# Substitutions in a minibinder against Acidilobus inosine/xanthosine triphosphatase

The surface covered by this binder ran along a helix of inosine/xanthosine triphosphatase from Acidilobus and onto the loops at either end. The helix mixed charged side chains with leucines and an isoleucine. One loop held a pair of prolines, and the other an arginine and a histidine.

Target sequence: MAEGPCLDVALGSQNPVKVDGVREAFEAFYGCATVIPVSVSGLPPQPVGLEQTRRLAILRASRALEAARAHVGVGVESGMFKVDSAWYVTTIACVMKGGKVACGASPAFEVPEDLARESMSSELDRAVEARYGIRDIGSREGIIGLMTKGIVVRKDLVRWASLMALAGLNGLPRAP

Starting binder, 80 residues: SEKDALINESDQKFVKDLVKELLGKPEYLTEKERRILERVKRKIERNPKDLTQADMNAVIDVAFRVYGEMVKRKEERRFQ

Predicted complex (target, then binder):
């Protein structure tokens, strides 16, 4: 089989869970991908609302692509949004290639209101770590890993969000 | 409305840092964008607790266009 070059993917994060999830998604689509983690300075905000979460993911993708020599830029953000009185968390991944931008979201999950409110002054991961005495939850199984007892972990959410973004980048096939 | 909502301290810091970053790239800014950033900068200097969701959105929109332009110029140099 002829070997094509691996796709170089600049990711606007050094979080290993994001690196692994993005790599898995790109490997599924392209066969071979090298993820180049790019440090984005400053603490990311805790975005509220899908629009803000998407915009921040795009910003991370743009910074990564500007800073690294790569074919594609990727940004991944987790954010909260409200439906009626319930708070949900989703992960949005955005991919930027050749002037095109496409984004996708993971399955969303509901979080308790008191946890959501505590997270308004800090990141959701930090609120969970403080409550349960756990270190580095966002670089491991994530809050979803705790909630599902390991059935779904944060890497799964990153992978699914990335796959949905790549679906958008690829687009619909031409009509017969 | 939600756009008039005040943003938290973490978001205030993010906006402050992003405004500084973008003003450091004047060759990519339109005059309109520069005025937007300067207006938000002055608001931060007076009291960052007055920053709203609309302020953050405006700065993110400028960042989105600026970084898109930076990527575009990088691609053009690559093919010249």
């Amino acid at each position: 089989m002829a070997e094509g070059p691996c796709l170089d993917v600049a990711l606007g994060s050094q979080n290993p869970v994001k690196v692994d999830g993005v790599r898995e998604a790109f490997e599924a689509f392209y066969g071979c991908a090298t993820v180049i983690p790019v440090s984005v300075s400053g603490l990311p905000p805790q975005p509220v609302g899908l629009e803000q979460t998407r915009r921040l993911a795009i910003l991370r993708a743009s910074r990564a692509l500007e800073a690294a020599r790569a074919h594609v830029g990727v940004g991944v953000e987790s954010g909260m949004f409200k439906v009626d009185s319930a708070w949900y968390v989703t992960t949005i991944a955005c991919v930027m290639k050749g002037g095109k931008v496409a984004c996708g979201a993971s399955p969303a999950f509901e979080v308790p209101e008191d946890l959501a409110r505590e997270s308004m002054s800090s990141e959701l991961d930090r609120a969970v770590e403080a409550r349960y005495g756990i270190r580095d939850i966002g670089s491991r199984e994530g809050i979803i890993g705790l909630m599902t007892k390991g059935i779904v972990v944060r890497k799964d959410l990153v992978r699914w969000a990335s796959l949905m973004a790549l679906a958008g980048l690829n687009g619909l096939p031409r009509a017969p | 409305s939600e756009k008039d909502a005040l943003i938290n301290e973490s978001d205030q810091k993010f906006v402050k840092d992003l405004v500084k970053e973008l003003l450091g790239k004047p060759e990519y800014l339109t005059e309109k964008e520069r005025r937007i950033l300067e207006r938000v900068k002055r608001k931060i200097e007076r009291n960052p607790k007055d920053l709203t969701q609309a302020d953050m959105n405006a700065v993110i929109d400028v960042a989105f266009r600026v970084y898109g332009e930076m990527v575009k110029r990088k691609e053009e140099r690559r093919f010249q």

All structures and binding effects described here were computed, and none was measured. Each candidate was made from the best design so far, the incumbent, and ranked against it.

## D61W and V71Y

This pair of substitutions in the binder's third helix was computed to be unfavorable. Neither the starting design nor the candidate could be placed reliably on the target, so no contacts explained the difference. The start remained the incumbent.

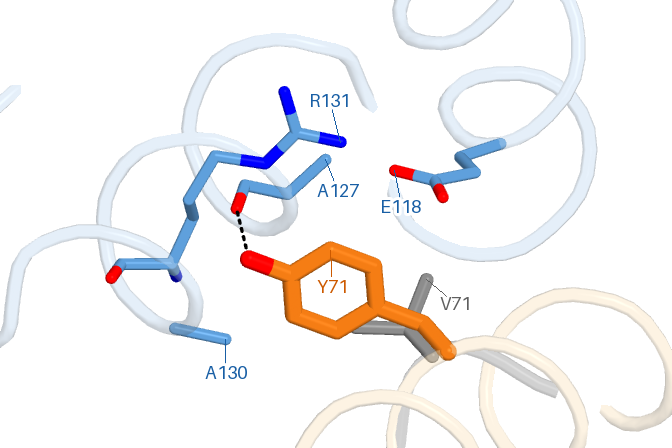
V71Y near target E118, A127, A130 and R131, with the old binder laid onto the new pose (old side chain gray, new one orange, target residues blue). These views use one predicted model apiece and draw its polar contacts as dashes; some don't hold up in repeat predictions, and the text doesn't count them.

## N57F

N57F, also in the third helix, was computed to be strongly favorable and was carried forward. The binder now had a well-defined placement, with F57 lying against target E51, Q52 and R55. These residues have polar tips but hydrocarbon stems, which a broad phenyl ring could plausibly cover better than a small, polar asparagine.

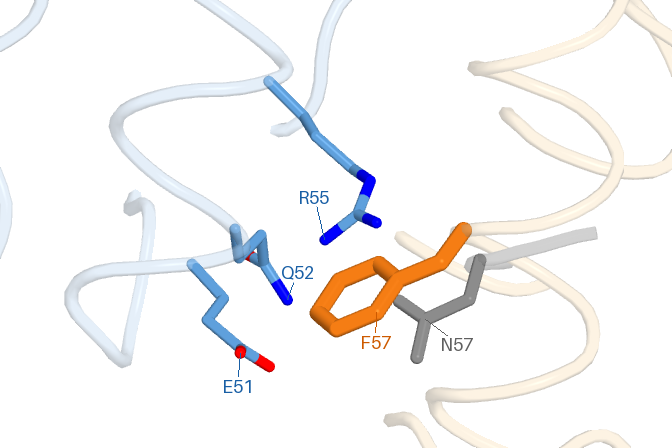
N57F with target E51, Q52 and R55.

## D61Q

The computed effect of D61Q was strongly unfavorable. Binder D61 had formed a salt bridge with target R55, and with glutamine there the binder lost its defined placement. A neutral amide can make hydrogen bonds but cannot balance arginine's charge, which may have contributed.

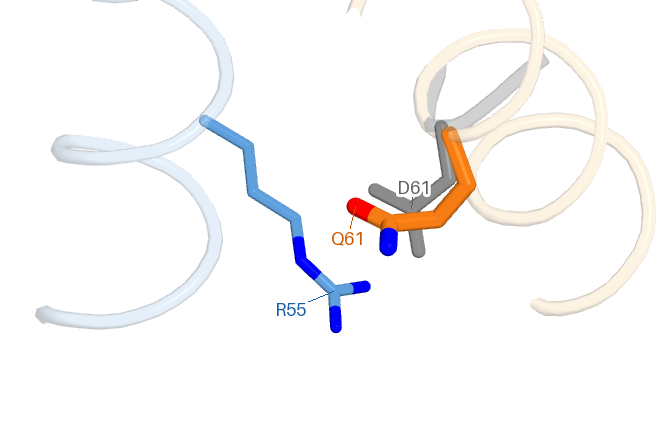
D61Q beside target R55.

## A63I

Enlarging a third-helix side chain with A63I was computed to be highly unfavorable. Binder A63 had only grazed target L59, and the candidate gave no trustworthy complex. The bulkier, branched isoleucine may have lacked room there.

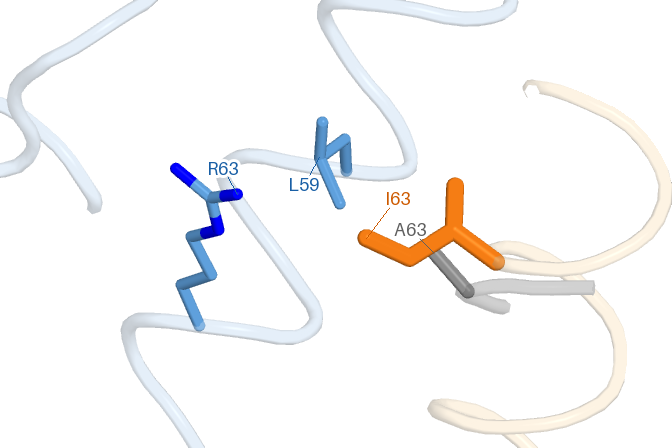
A63I near target L59 and R63.

## F57I

For F57I, the prediction was strongly unfavorable. The binder's ring had rested on target E51, Q52 and R55, and without it the placement became uncertain again. Since both isoleucine and asparagine fell far short, the position seemed to need phenylalanine's reach or flat face beyond simple hydrophobicity.

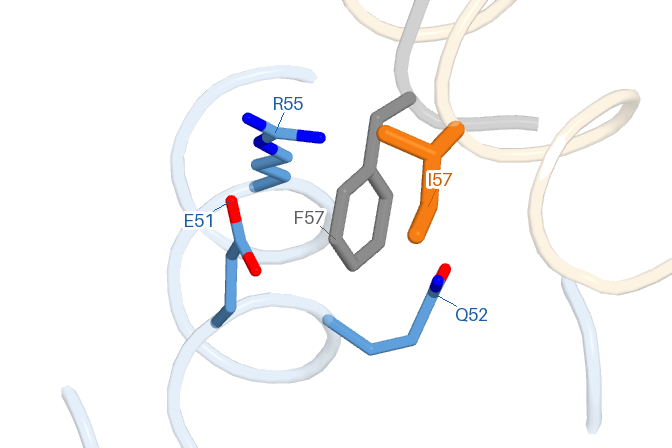
F57I with target E51, Q52 and R55.

## D61E

D61E was computed to be very unfavorable. Glutamate kept the charge that binder D61 had paired with target R55, yet no reliable complex emerged. Taken with D61Q, this suggested that aspartate's shorter length mattered, perhaps because it held the carboxylate at a suitable distance from the arginine.

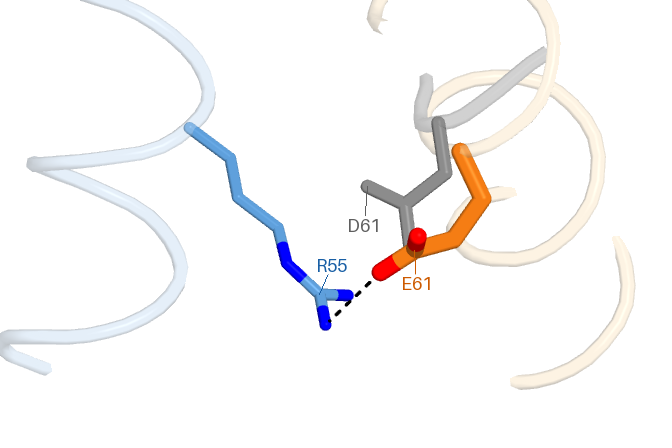
D61E beside target R55.

## Y67W

Exchanging aromatic rings with Y67W came out strongly unfavorable in the calculation. From the third helix, binder Y67 had nestled among target L59, S62, R63 and E66 and hydrogen-bonded to R63. Tryptophan left the placement unresolved, possibly because its wider ring system, lacking the hydroxyl, could not reproduce that fit.

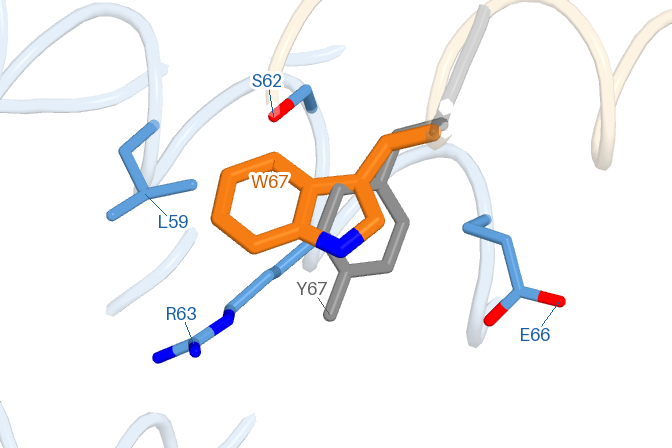
Y67W laid onto the incumbent's pose, with target L59, S62, R63 and E66.

## M56Y and V71E

Together, M56Y and V71E were computed to be strongly unfavorable. Binder M56 had lain against target Q52, and binder V71 against target E66, but the candidate had no dependable placement. Tyrosine may have crowded Q52, or the new glutamate may have repelled E66. The two effects could not be separated.

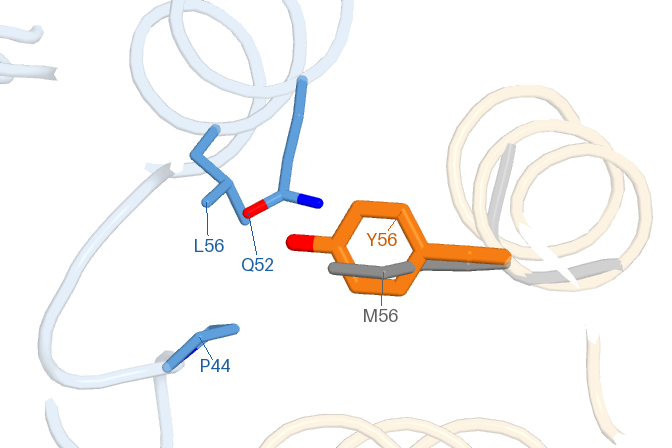
M56Y laid onto the incumbent's pose, with target P44, Q52 and L56.

## E21M

In the binder's first helix, E21M was computed to be highly unfavorable. E21 had made a salt bridge with target R63. Methionine has similar length but no charge, so losing that pairing was a likely reason the complex became uncertain.

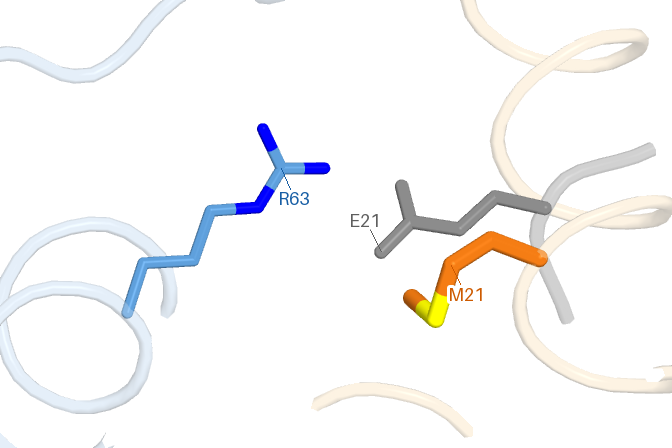
E21M beside target R63.

## Q53M and M70I

The combination of Q53M and M70I was computed to be unfavorable. Binder position 53 only brushed target Q52 with either side chain. Binder M70 had sat against target E66, whereas the shorter isoleucine scarcely reached it. That thinner contact was a plausible cause, although neither substitution was tested alone.

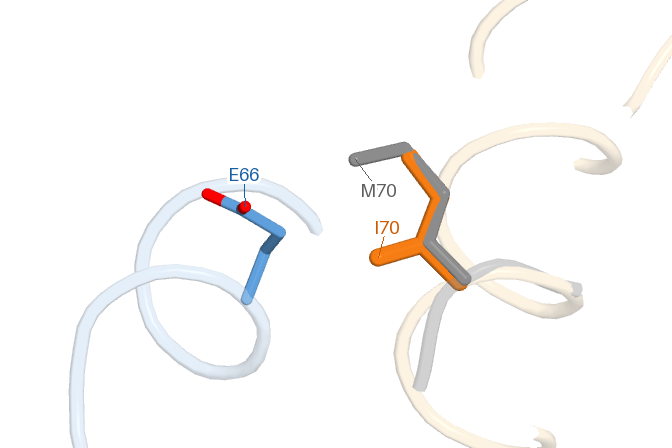
M70I beside target E66.

## E21F

E21F had a strongly unfavorable computed effect. Like methionine, phenylalanine removed the charge that had paired with target R63, and the binder could no longer be placed with confidence. Similar results from two differently shaped hydrophobic residues pointed to the salt bridge as the missing feature.

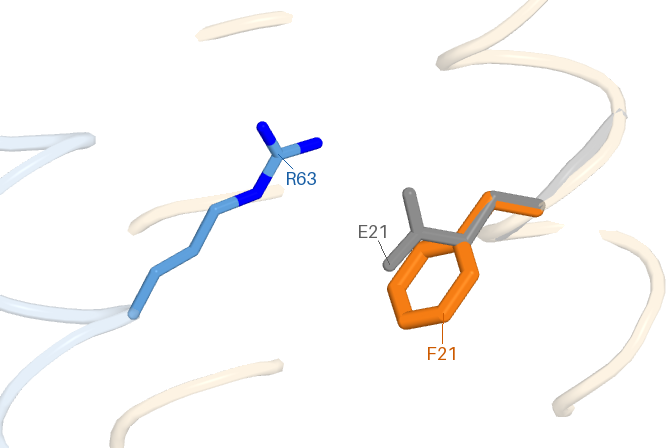
E21F laid onto the incumbent's pose, with target R63.

## V71I

V71I was computed to be favorable and joined N57F in the incumbent. Binder V71 had touched target E66, and isoleucine, one carbon larger, reached target L65 as well. A salt bridge between binder K74 and target E66 was lost, but the added hydrophobic contact apparently outweighed it.

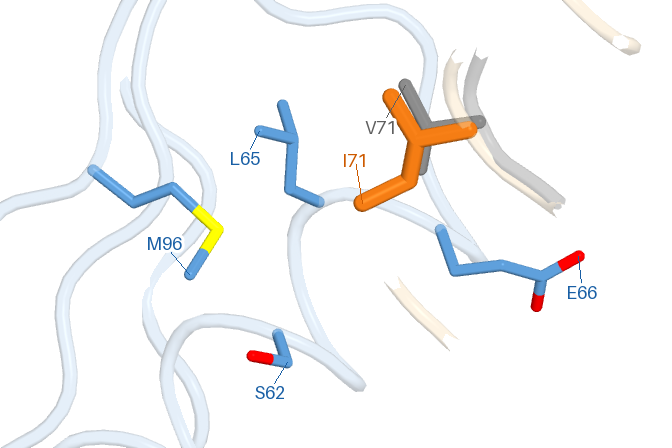
V71I with target S62, L65, E66 and M96.

## Q53V and F57S

Pairing Q53V with F57S was computed to be strongly unfavorable. Binder Q53 had no persistent target contact in this incumbent, while F57 still covered target E51, Q52 and R55. The candidate had no reliable placement. Removal of the ring was the likelier cause, given F57I, though a cost from Q53V could not be excluded.

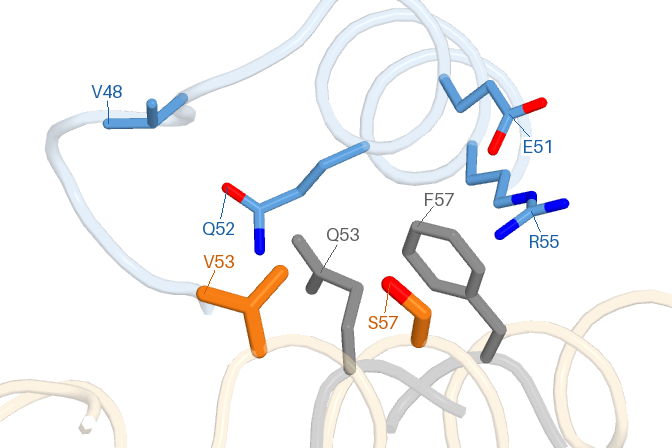
F57S and Q53V with target V48, E51, Q52 and R55.

## A54R

A54R was computed to be roughly neutral and was not kept. Neither alanine nor arginine at this third-helix position made lasting contact with the target, which probably explained why such a change in size and charge mattered so little.

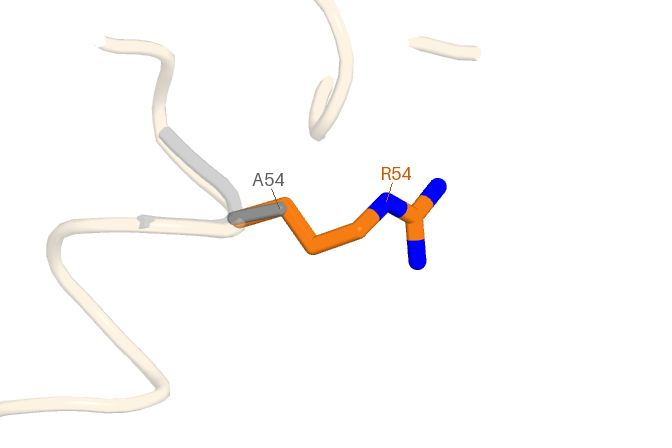
A54R, with no target residue close enough to be drawn.

## D11F

The first-helix substitution D11F was computed to be unfavorable. Binder D11 had rested against P44 in the target's proline-bearing loop, and phenylalanine kept that contact while adding target Q52. The contacts did not explain the decline, a reminder that touching more of a target need not improve a design.

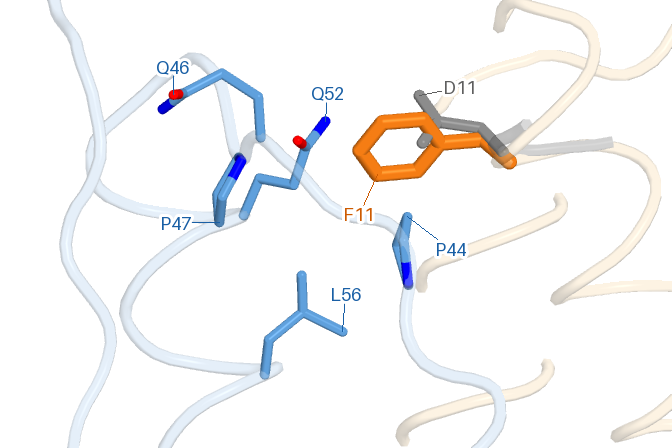
D11F with target P44, Q46, P47, Q52 and L56.

## Y67H

With Y67H, the computed outcome was unfavorable. Histidine made a hydrogen bond to target S62, but gave up tyrosine's packing across L59, S62, R63 and E66 and its hydrogen bond to R63. With both a smaller and a larger ring ranking lower, tyrosine appeared well matched to this patch.

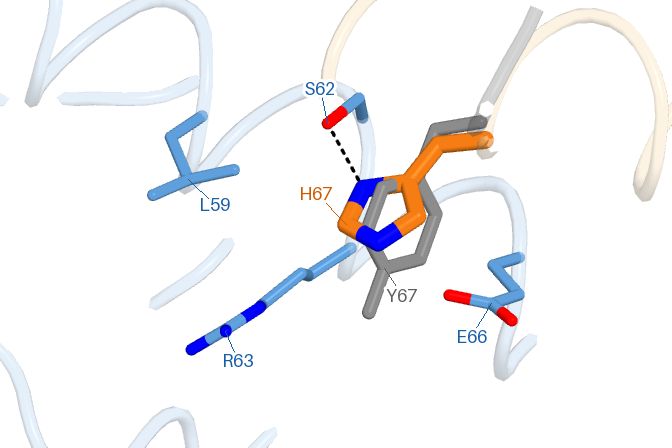
Y67H with target L59, S62, R63 and E66.

## R65S and R78L

R65S and R78L together were computed to be favorable, and both were kept. Binder position 65 had no lasting target contact before or after. Binder R78 had placed a positive charge near target R69, whereas leucine settled against that residue. Elsewhere, binder I71 gained contact with target S62, and binder F79 with target H71. Trading repulsion for packing was a reasonable explanation, but the credit could not be assigned to either substitution alone.

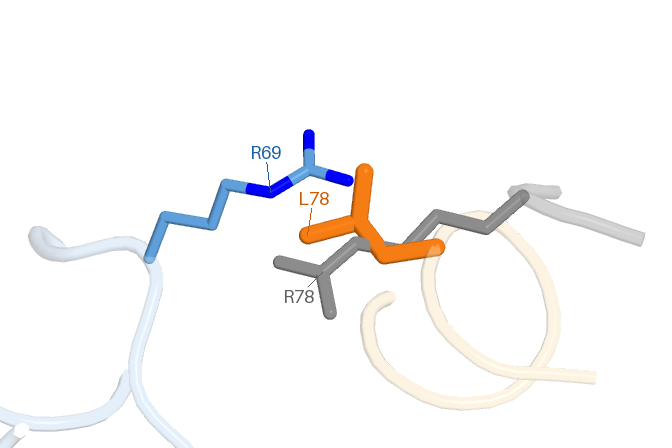
R78L beside target R69.

## N57F, R65S, V71I and R78L combined

The best design overall carried these four substitutions. It ranked far above the start and had a confidently predicted interface.

Final binder sequence: SEKDALINESDQKFVKDLVKELLGKPEYLTEKERRILERVKRKIERNPKDLTQADMFAVIDVAFSVYGEMIKRKEERLFQ

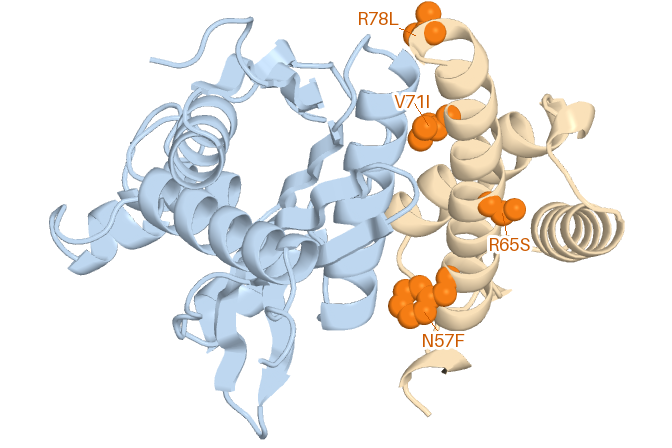
The whole final complex, with the target pale blue, the binder pale orange and the side chains changed by N57F, R65S, V71I and R78L as orange spheres.

## What this target wanted from a binder

The predictions favored hydrophobic and aromatic side chains laid along the target helix. On the binder's third helix, that meant phenylalanine at 57 over target E51, Q52 and R55, tyrosine at 67 over L59, S62, R63 and E66, and isoleucine at 71 reaching L65. Binder M56 and M70 added packing but were changed only in pairs. Binder F14, I60 and F64 also lined the modelled interface and were never varied.

Two acidic binder residues complemented the target's arginines: aspartate at 61 for R55, where even glutamate was a poor replacement, and glutamate at 21 for R63. Toward the edges, binder K3 paired with target E51, and binder K74 hydrogen-bonded to the target backbone at L65, E66 and A68. An uncharged, hydrophobic residue at binder position 78 appeared to suit target R69.

The predictions argued against removing either acid, replacing the rings at binder positions 57 and 67, or adding hydrophobic bulk at 11 or 63. More tentatively, since the evidence came from paired substitutions, they favored keeping like charges away from target E66 and R69.